# Designing an antibody against a VOC domain protein

The target is a VOC domain-containing protein from Actinomycetota.

Target sequence, whose residues carry no prefix: MRLRQIVIDSNDPGRLVRFWAELLGAEPVHRELGWAHVDTPGGVRMSFQPVPERKDVKNRLHLDFEADDIEAAVVRAVSLGASREGVVVTDGQGSFQVMRDPEGNEFCFVH

Starting antibody Fv, with heavy (H:) and light (L:) chains each numbered sequentially: VH: EVQLVQSGAEVKKPGASVKVSCKASGYTFTKSYVYWVRQAPGQGLEWIGEIDFGEGEKNFNEKFKSRATLTVDTSTSTAYLELSSLRSEDTAVYYCARYTEKTYWGQGTLVTVSS VL: DIQMTQSPSSLSASVGDRVTITCKASQNKVPAVAWFQQKPGKAPKGLIRSTNKLESGVPSRFSGSGSGTDFTLTISSLQPEDFATYYCQQYNDYISTFGQGTKVEIK

Backbone model:
């Protein structure tokens, strides 16, 4: 079997897909009833599903995006509407920075 | 403002094929799917399928998958639905639609299938 | 395959009435629905997206709600221009389906 896509619930898929498309250097695609997607450079599709309910607990699934320069990635993501949570953490496996997308979904830049 | 302009009404015999065009006009940055819906006289809306107006990815209602062909011509901003092996129950108004910030509909194309 | 069943199939109402139309999904796999209005001889017009978000230019007397398998379109005070047929639509896993429609007629 093959991972076909990751589906992310969104209150505004049009806005959220533009954030992720800009961040990843990909093109947003709009689908019926407000669905949208971006095909990531790594070959996995990120789809945004319109839902009425808001996020109210932290993610149980976290996406990690490899970044050569975490601070540069953070600055760019914030300019696009993300926020950083905490500081860069360095451990024996490397460095990471927790981020939130414009709808508050946690993800990480990792190095 | 986006407008979707469809080809004119068609009259066909059973067993024939029909090809309906849907031309997008007006300004748009947004890449989107074009989808097709039909409505038989006095009946509700029935979804036929969709096509990506760029890469050509297609998805179909299983009912139509063997008889429907969806294509796009990006140079003219036109989408096409071709339905083969027509029957009298295929008599309907055929609509194209696109979603970007809202749903845009074509004006509809009446296809009549009669002996 | 997800089917959407609307209730009622038709109704008669007076100007000023509160009208409620329901749409029921055959499976709990529909995270959100859209609602459309259609007048005779015209293409459908979008009213509500994402269950409860009003489309631009749609009067505030229209509202939507619901979750799980049960979704509702409400017209708080029916106006003469609201006599039409209303459809719900869902889109899941690249496949879309419509409800069978609800005709709203003048009493």
């Amino acid at each position: 079997m093959r991972l076909r896509q990751i589906v992310i619930d969104s209150n505004d898929p049009g806005r959220l897909v533009r954030f992720w498309a800009e961040l990843l250097g990909a093109e947003p695609v709009h689908r019926e009833l407000g669905w949208a997607h971006v095909d990531t450079p790594g070959g996995v599709r990120m789809s945004f599903q319109p839902v009425p309910e808001r996020k109210d607990v932290k993610n149980r699934l976290h996406l990690d995006f490899e970044a050569d320069d975490i601070e540069a990635a953070v600055v760019r993501a914030v300019s696009l509407g993300a926020s950083r949570e905490g500081v860069v953490v360095t451990d024996g496996q490397g460095s990471f920075q927790v981020m939130r997308d414009p709808e508050g979904n946690e993800f990480c830049f990792v190095h | 403002e986006v407008q979707l302009v469809q080809s004119g009404a068609e009259v066909k015999k059973p067993g024939a094929s029909v090809k309906v065009s849907c031309k997008a006009s007006g300004y748009t940055f947004t890449k989107s799917y074009v989808y097709w819906v039909r409505q038989a006289p006095g009946q509700g809306l029935e979804w036929i399928g969709e096509i990506d107006f760029g890469e050509g990815e297609k998805n179909f209602n299983e009912k139509f998958k063997s008889r429907a062909t969806l294509t796009v011509d990006t140079s003219t901003s036109t989408a096409y639905l071709e339905l083969s092996s027509l029957r009298s129950e295929d008599t309907a108004v055929y609509y194209c639609a696109r979603y970007t910030e809202k749903t845009y509909w074509g004006q509809g194309t009446l296809v009549t299938v009669s002996s | 395959d997800i089917q959407m069943t609307q209730s009622p199939s038709s109704l008669s109402a007076s100007v000023g009435d509160r009208v409620t139309i329901t749409c029921k999904a055959s499976q709990n796999k529909v995270p959100a629905v859209a609602w459309f209005q259609q007048k005779p001889g015209k293409a459908p017009k979008g009213l509500i997206r994402s269950t409860n978000k009003l489309e631009s230019g749609v009067p505030s007397r229209f509202s939507g709600s619901g979750s799980g398998t049960d979704f509702t379109l409400t017209i708080s005070s029916l106006q003469p221009e609201d006599f039409a047929t209303y459809y719900c639509q869902q889109y899941n896993d690249y496949i879309s389906t419509f409800g069978q429609g609800t005709k709203v007629e003048i009493k």

All structures and binding effects here are computed predictions, and none is an experimental measurement.

## Step 1: L:Tyr91 in CDR-L3

Q: How would changing L:tyrosine 91 to arginine affect engagement with the target?

A: Predicted engagement weakens sharply. The tyrosine lies against Arg31, Glu32, Leu33 and Trp35, hydrogen-bonding to Arg31 and, through its backbone, to Trp35. With arginine, no reliable complex emerges. Losing the broad aromatic surface is the likely problem, and a positive charge beside Arg31 may add to it.

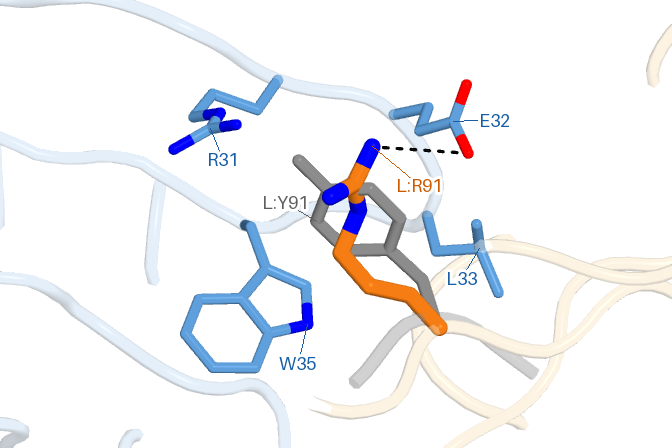
L:tyrosine 91 to arginine, with the old side chain gray, the new one orange, and target Arg31, Glu32, Leu33 and Trp35 blue. Only one of the repeated predictions is pictured each time, with dashes for its possible hydrogen bonds; the discussion ignores those that don't recur across predictions.

## Step 2: H:Tyr99 in CDR-H3

Q: If we changed H:tyrosine 99 to arginine, would binding suffer?

A: Yes, predicted binding suffers badly. The tyrosine covers Leu33 and Gly34, and without it the binder has no dependable placement. A flat ring probably suits this nonpolar patch better than a flexible, charged side chain.

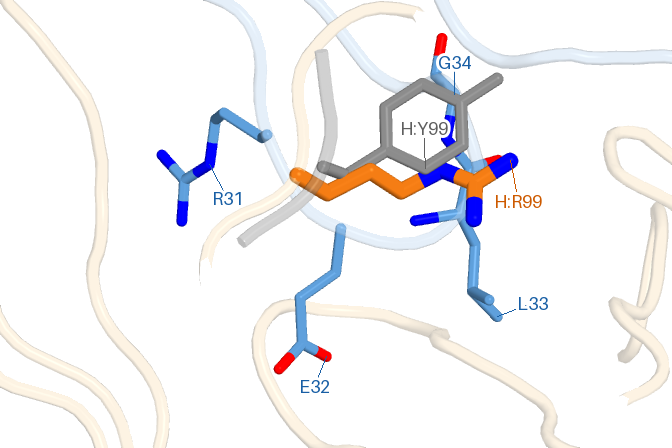
H:tyrosine 99 to arginine, with target Arg31, Glu32, Leu33 and Gly34.

## Step 3: L:Asn52 in CDR-L2

Q: Is L:asparagine 52 to methionine positive, negative or null for affinity?

A: Negative, the prediction says. Asparagine only grazes the target's Pro52, while methionine settles against it. That looks like a sensible hydrophobic pairing, so the contacts don't explain the decline.

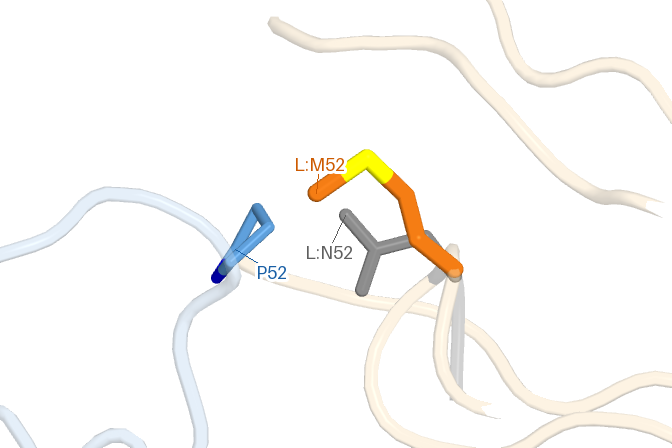
L:asparagine 52 to methionine, with target Pro52.

## Step 4: H:Thr30 in CDR-H1

Q: H:threonine 30 to leucine: good idea or bad idea for binding?

A: Neither, really; predicted binding holds steady. Threonine rests against the target's His30, whereas leucine finds no lasting contact, suggesting that this touch is dispensable. The starting sequence remains the working design.

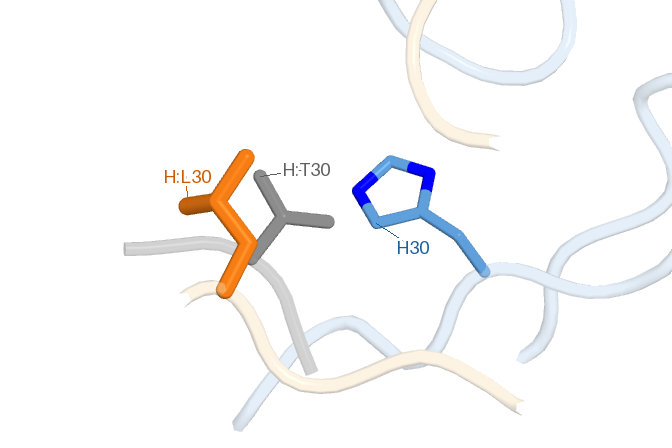
H:threonine 30 to leucine, with target His30.

## Step 5: H:Tyr35 in CDR-H1

Q: What does H:tyrosine 35 to glutamate do to engagement?

A: It greatly weakens modelled engagement. The tyrosine sits against Glu32, and the variant yields no trustworthy bound arrangement. Glutamate probably both removes the ring's support and brings negative charge to an acidic target residue that already has H:Glu50 nearby.

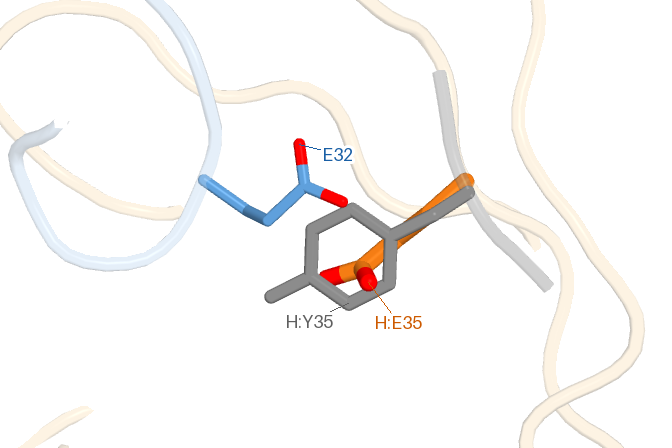
H:tyrosine 35 to glutamate, with target Glu32.

## Step 6: L:Asp93 in CDR-L3

Q: Would binding suffer with L:aspartate 93 changed to glycine?

A: No, binding is predicted to improve. Aspartate merely brushes Arg4, while glycine makes a backbone hydrogen bond to Arg31. Elsewhere, H:Tyr99 reaches Glu32 and L:Ser96 hydrogen-bonds to it, although L:Tyr94 loses its packing against Arg31 and its bond to Arg45. Glycine's small size and flexibility may let the loop settle better. This becomes the working design.

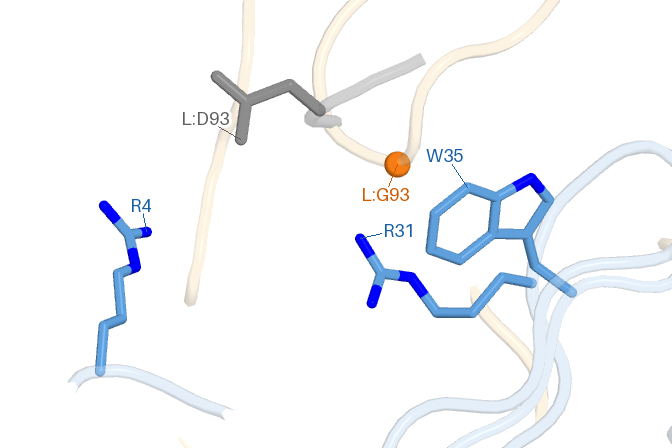
L:aspartate 93 to glycine, with target Arg4, Arg31 and Trp35.

## Step 7: H:Thr100 in CDR-H3

Q: How does H:threonine 100 to serine rate for affinity: positive, negative or null?

A: Null, most likely, going by the prediction. Threonine's faint contact with His30 disappears, as does H:Tyr99's contact with Glu32. Neither seems essential, and threonine stays.

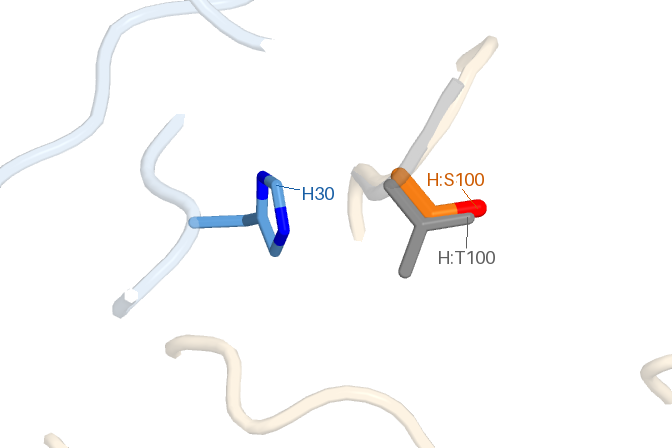
H:threonine 100 to serine, with target His30.

## Step 8: H:Thr100 in CDR-H3 and L:Gly93 in CDR-L3

Q: H:threonine 100 to asparagine plus L:glycine 93 to isoleucine: good idea or bad?

A: Bad idea; predicted binding drops. Asparagine skims His30 much as threonine does. Isoleucine keeps the backbone bond to Arg31 and adds packing against Arg31 and Trp35, while L:Ser50 gains a bond to the Val51 backbone. However, the H:Glu57 salt bridge to Arg4 and the L:Ser96 bond to Glu32 are lost. A branched side chain may constrain CDR-L3, but neither substitution can be blamed alone, and both are dropped.

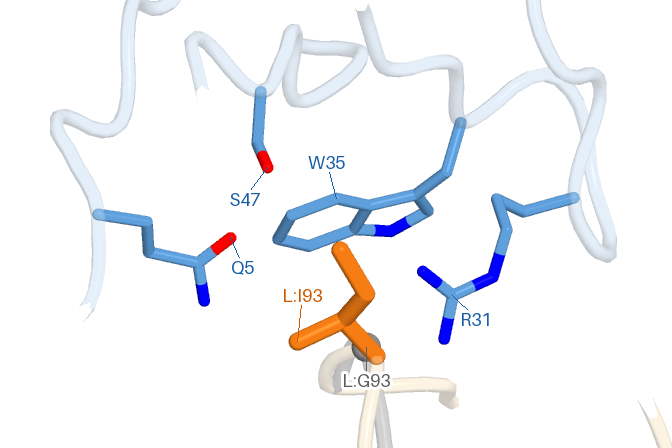
L:glycine 93 to isoleucine, with target Gln5, Arg31, Trp35 and Ser47.

## Step 9: H:Thr30 in CDR-H1

Q: How would H:threonine 30 to glutamine change engagement?

A: Predicted engagement is essentially unchanged. Glutamine takes over the contact with His30, and L:Ser96 loses its bond to Glu32 at no evident cost. Together with the leucine result, this suggests a tolerant position. The working design keeps threonine.

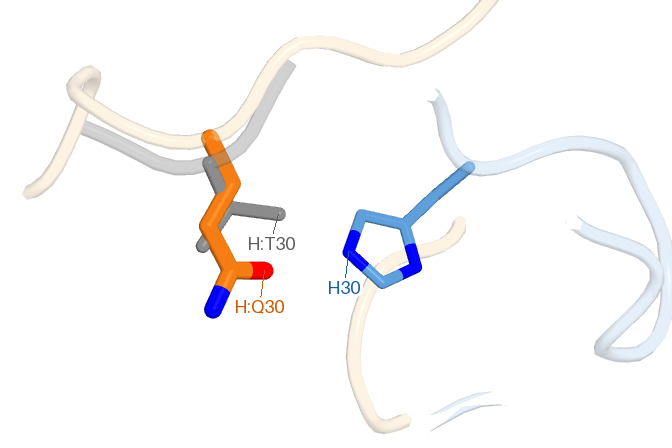
H:threonine 30 to glutamine, with target His30.

## Step 10: H:Tyr33 in CDR-H1

Q: If H:tyrosine 33 became proline, would binding suffer?

A: Yes, heavily, according to the prediction. Tyrosine nestles against Val29, Arg31 and His37, and its backbone hydrogen-bonds to that of His30 in a target strand. Proline gives no convincing complex. It lacks both the aromatic ring and a backbone NH, so it probably undermines the packing and may disturb the strand pairing too.

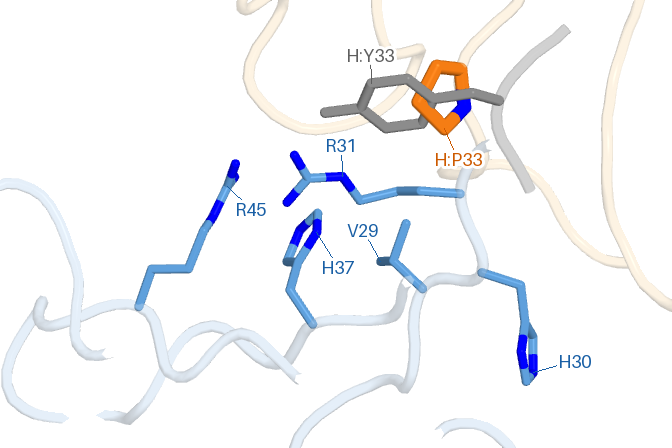
H:tyrosine 33 to proline, with target Val29, His30, Arg31, His37 and Arg45.

## Step 11: L:Ser50 in CDR-L2 and L:Tyr94 in CDR-L3

Q: Are L:serine 50 to phenylalanine and L:tyrosine 94 to aspartate, taken together, positive, negative or null for affinity?

A: Positive, in the model. Serine only grazes Pro50, Val51 and Pro52, whereas phenylalanine presses against Pro13, Gly34 and Pro50. Aspartate gives up tyrosine's packing against Arg4 and hydrogen bond to Gln5 with no stable replacement, and H:Glu57 loses its salt bridge to Arg4. A ring against prolines and glycine is a plausible source of the gain, but neither substitution is tested alone. Both enter the working design.

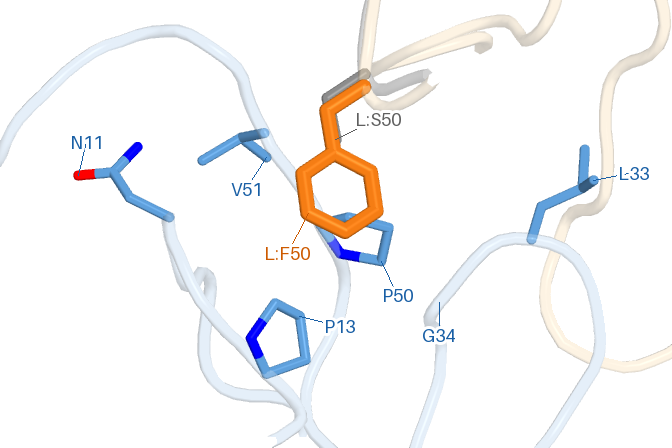
L:serine 50 to phenylalanine, with target Asn11, Pro13, Leu33, Gly34, Pro50 and Val51.

## Step 12: L:Tyr91 in CDR-L3

Q: What about L:tyrosine 91 to asparagine: good or bad for binding?

A: Bad; predicted binding falls steeply. Asparagine still touches Leu33 and Trp35 and keeps the backbone bond to Trp35, but loses the hydrogen bond to Arg31 and the packing against Arg31 and Glu32. Since long arginine and short asparagine both fare poorly, the site appears to need tyrosine's combination of ring and hydroxyl.

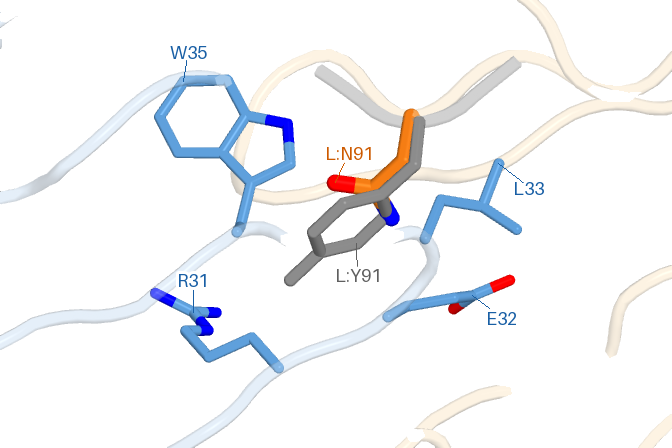
L:tyrosine 91 to asparagine, with target Arg31, Glu32, Leu33 and Trp35.

## Step 13: H:Tyr99 in CDR-H3

Q: How does engagement respond to H:tyrosine 99 to glutamate?

A: Computed engagement is far weaker. Glutamate still meets Glu32 and Leu33, and even hydrogen-bonds to the backbone of Leu33 and Gly34. But the packing over Gly34 goes, and framework residue L:Phe36 loses touch with Leu33. The new bonds apparently cannot replace the ring, particularly with an added negative charge near Glu32.

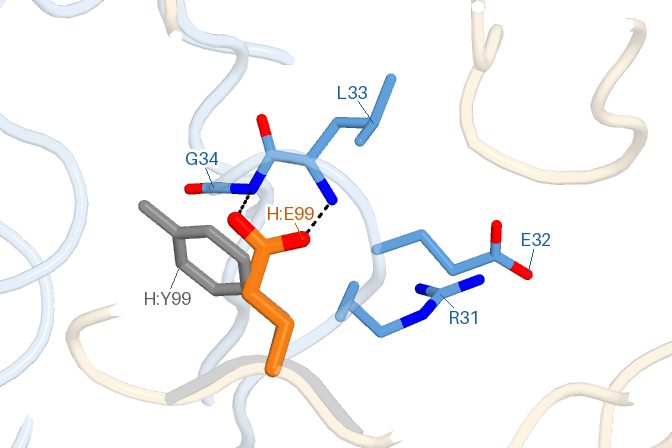
H:tyrosine 99 to glutamate, with target Arg31, Glu32, Leu33 and Gly34.

## Step 14: H:Phe29 in CDR-H1

Q: Would H:phenylalanine 29 to leucine hurt binding?

A: No, it is expected to hold steady. Neither residue makes a persistent contact with the target, so this hydrophobic swap probably leaves the interface undisturbed. Phenylalanine stays.

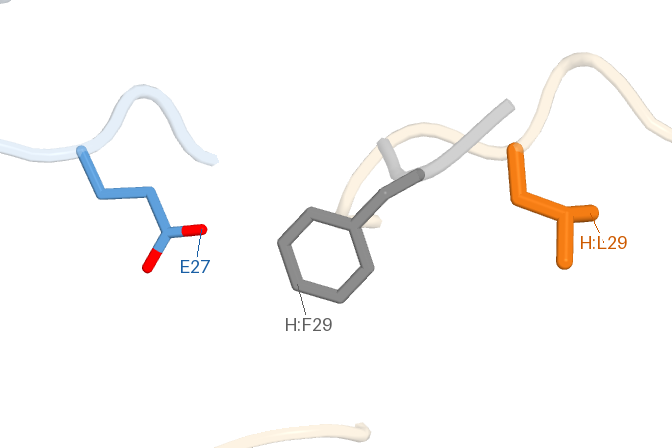
H:phenylalanine 29 to leucine, with target Glu27.

## Step 15: H:Lys31 in CDR-H1

Q: Where does H:lysine 31 to arginine land for affinity: positive, negative or null?

A: Positive, by prediction. Both residues lie against Val29 and pair backbone to backbone with His30. Arginine also contacts Glu27, in a target loop, and forms a salt bridge with it. The charge is unchanged, so the gain probably comes from the reach and hydrogen-bonding geometry of the guanidinium group. Arginine joins the working design.

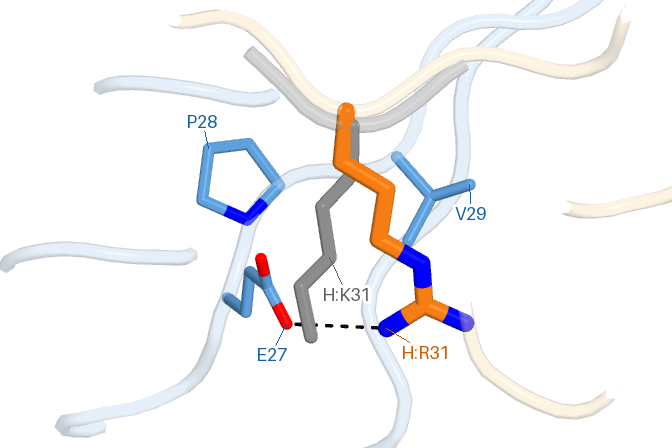
H:lysine 31 to arginine, with target Glu27, Pro28 and Val29.

## Step 16: L:Pro31 in CDR-L1 and L:Ile95 in CDR-L3

Q: L:proline 31 to serine along with L:isoleucine 95 to leucine: good idea or bad?

A: Neither; modelled binding stays about level. Serine keeps proline's contact with Gln49 and adds hydrogen bonds to Gln49 and the Pro50 backbone. Position 95 has no consistent target contact either way. The new bonds may simply replace bonds to water, and the pair is not kept.

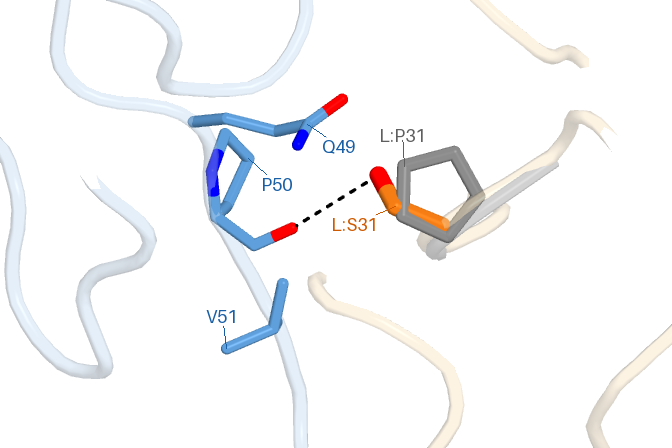
L:proline 31 to serine, with target Gln49, Pro50 and Val51.

## Step 17: H:Tyr99 in CDR-H3

Q: How would H:tyrosine 99 to leucine alter engagement?

A: It weakens predicted engagement by a wide margin. Leucine holds on to Glu32 and Leu33 but misses Gly34, and L:Thr51 loses contact with Pro52. Positive, negative and now nonpolar replacements all do poorly here, which points to the ring's shape and reach rather than hydrophobicity alone.

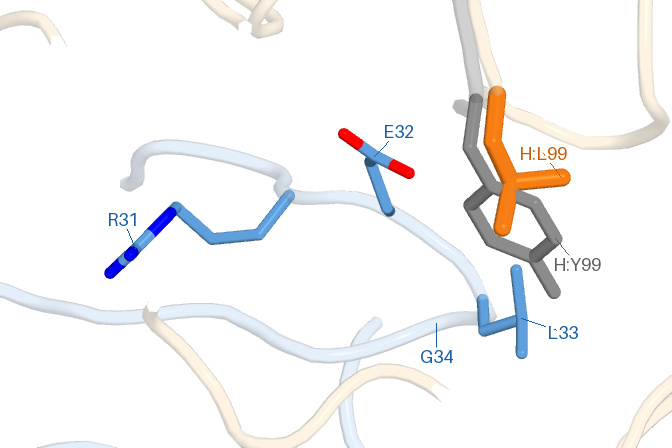
H:tyrosine 99 to leucine, with target Arg31, Glu32, Leu33 and Gly34.

## Step 18: H:Tyr33 in CDR-H1

Q: If we switched H:tyrosine 33 to aspartate, would binding suffer?

A: Yes, predicted binding suffers greatly. Aspartate preserves the backbone bond to His30 and gains a salt bridge to Arg31. However, it gives up the packing against Val29, Arg31 and His37, and L:Tyr91 no longer packs against Arg31. Read alongside proline, this suggests that the ring matters even when the backbone pairing survives.

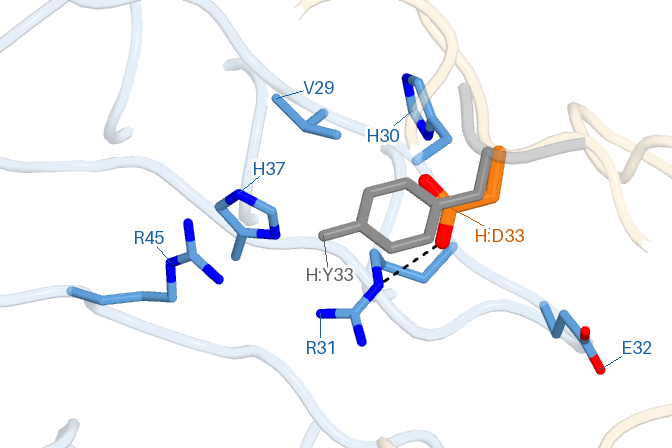
H:tyrosine 33 to aspartate, with target Val29, His30, Arg31, Glu32, His37 and Arg45.

## The resulting design

The best design is the one from step 15. It carries L:aspartate 93 to glycine, L:serine 50 to phenylalanine, L:tyrosine 94 to aspartate and H:lysine 31 to arginine. It is predicted to bind far better than the start, with a confidently modelled interface.

Final sequence: VH: EVQLVQSGAEVKKPGASVKVSCKASGYTFTRSYVYWVRQAPGQGLEWIGEIDFGEGEKNFNEKFKSRATLTVDTSTSTAYLELSSLRSEDTAVYYCARYTEKTYWGQGTLVTVSS VL: DIQMTQSPSSLSASVGDRVTITCKASQNKVPAVAWFQQKPGKAPKGLIRFTNKLESGVPSRFSGSGSGTDFTLTISSLQPEDFATYYCQQYNGDISTFGQGTKVEIK

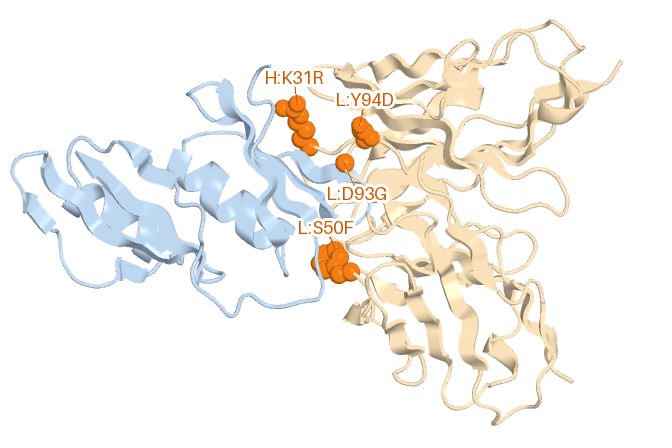
The whole final complex, with the target pale blue, the binder pale orange, and side chains that differ from the start as orange spheres.

## What this target wants

The predictions favor aromatic side chains around the target's stretch from Val29 to Trp35. Keep tyrosine at H:33 against Val29, Arg31 and His37, at H:35 beside Glu32, at H:99 over Leu33 and Gly34, and at L:91 spanning Arg31 to Trp35. In the final model, H:Trp47, L:Gln89 and L:Ser96 also hydrogen-bond to Glu32, while L:Ala34 and L:Phe36 flank Leu33, though these positions are never varied.

Around that core, the predictions favor arginine at H:31 to reach Glu27 and glycine at L:93, whose backbone meets Arg31. They also favor phenylalanine at L:50 against Pro13, Gly34 and Pro50, tested only alongside aspartate at L:94. H:29 and H:30 tolerate the substitutions tried, as does H:100 with serine.

Avoid trading the core tyrosines for charged, smaller or aliphatic residues, and be wary of adding acid near Glu32 or methionine at L:52. In these predictions, an extra contact guarantees nothing, and new hydrogen bonds or salt bridges do not make up for losing a core ring.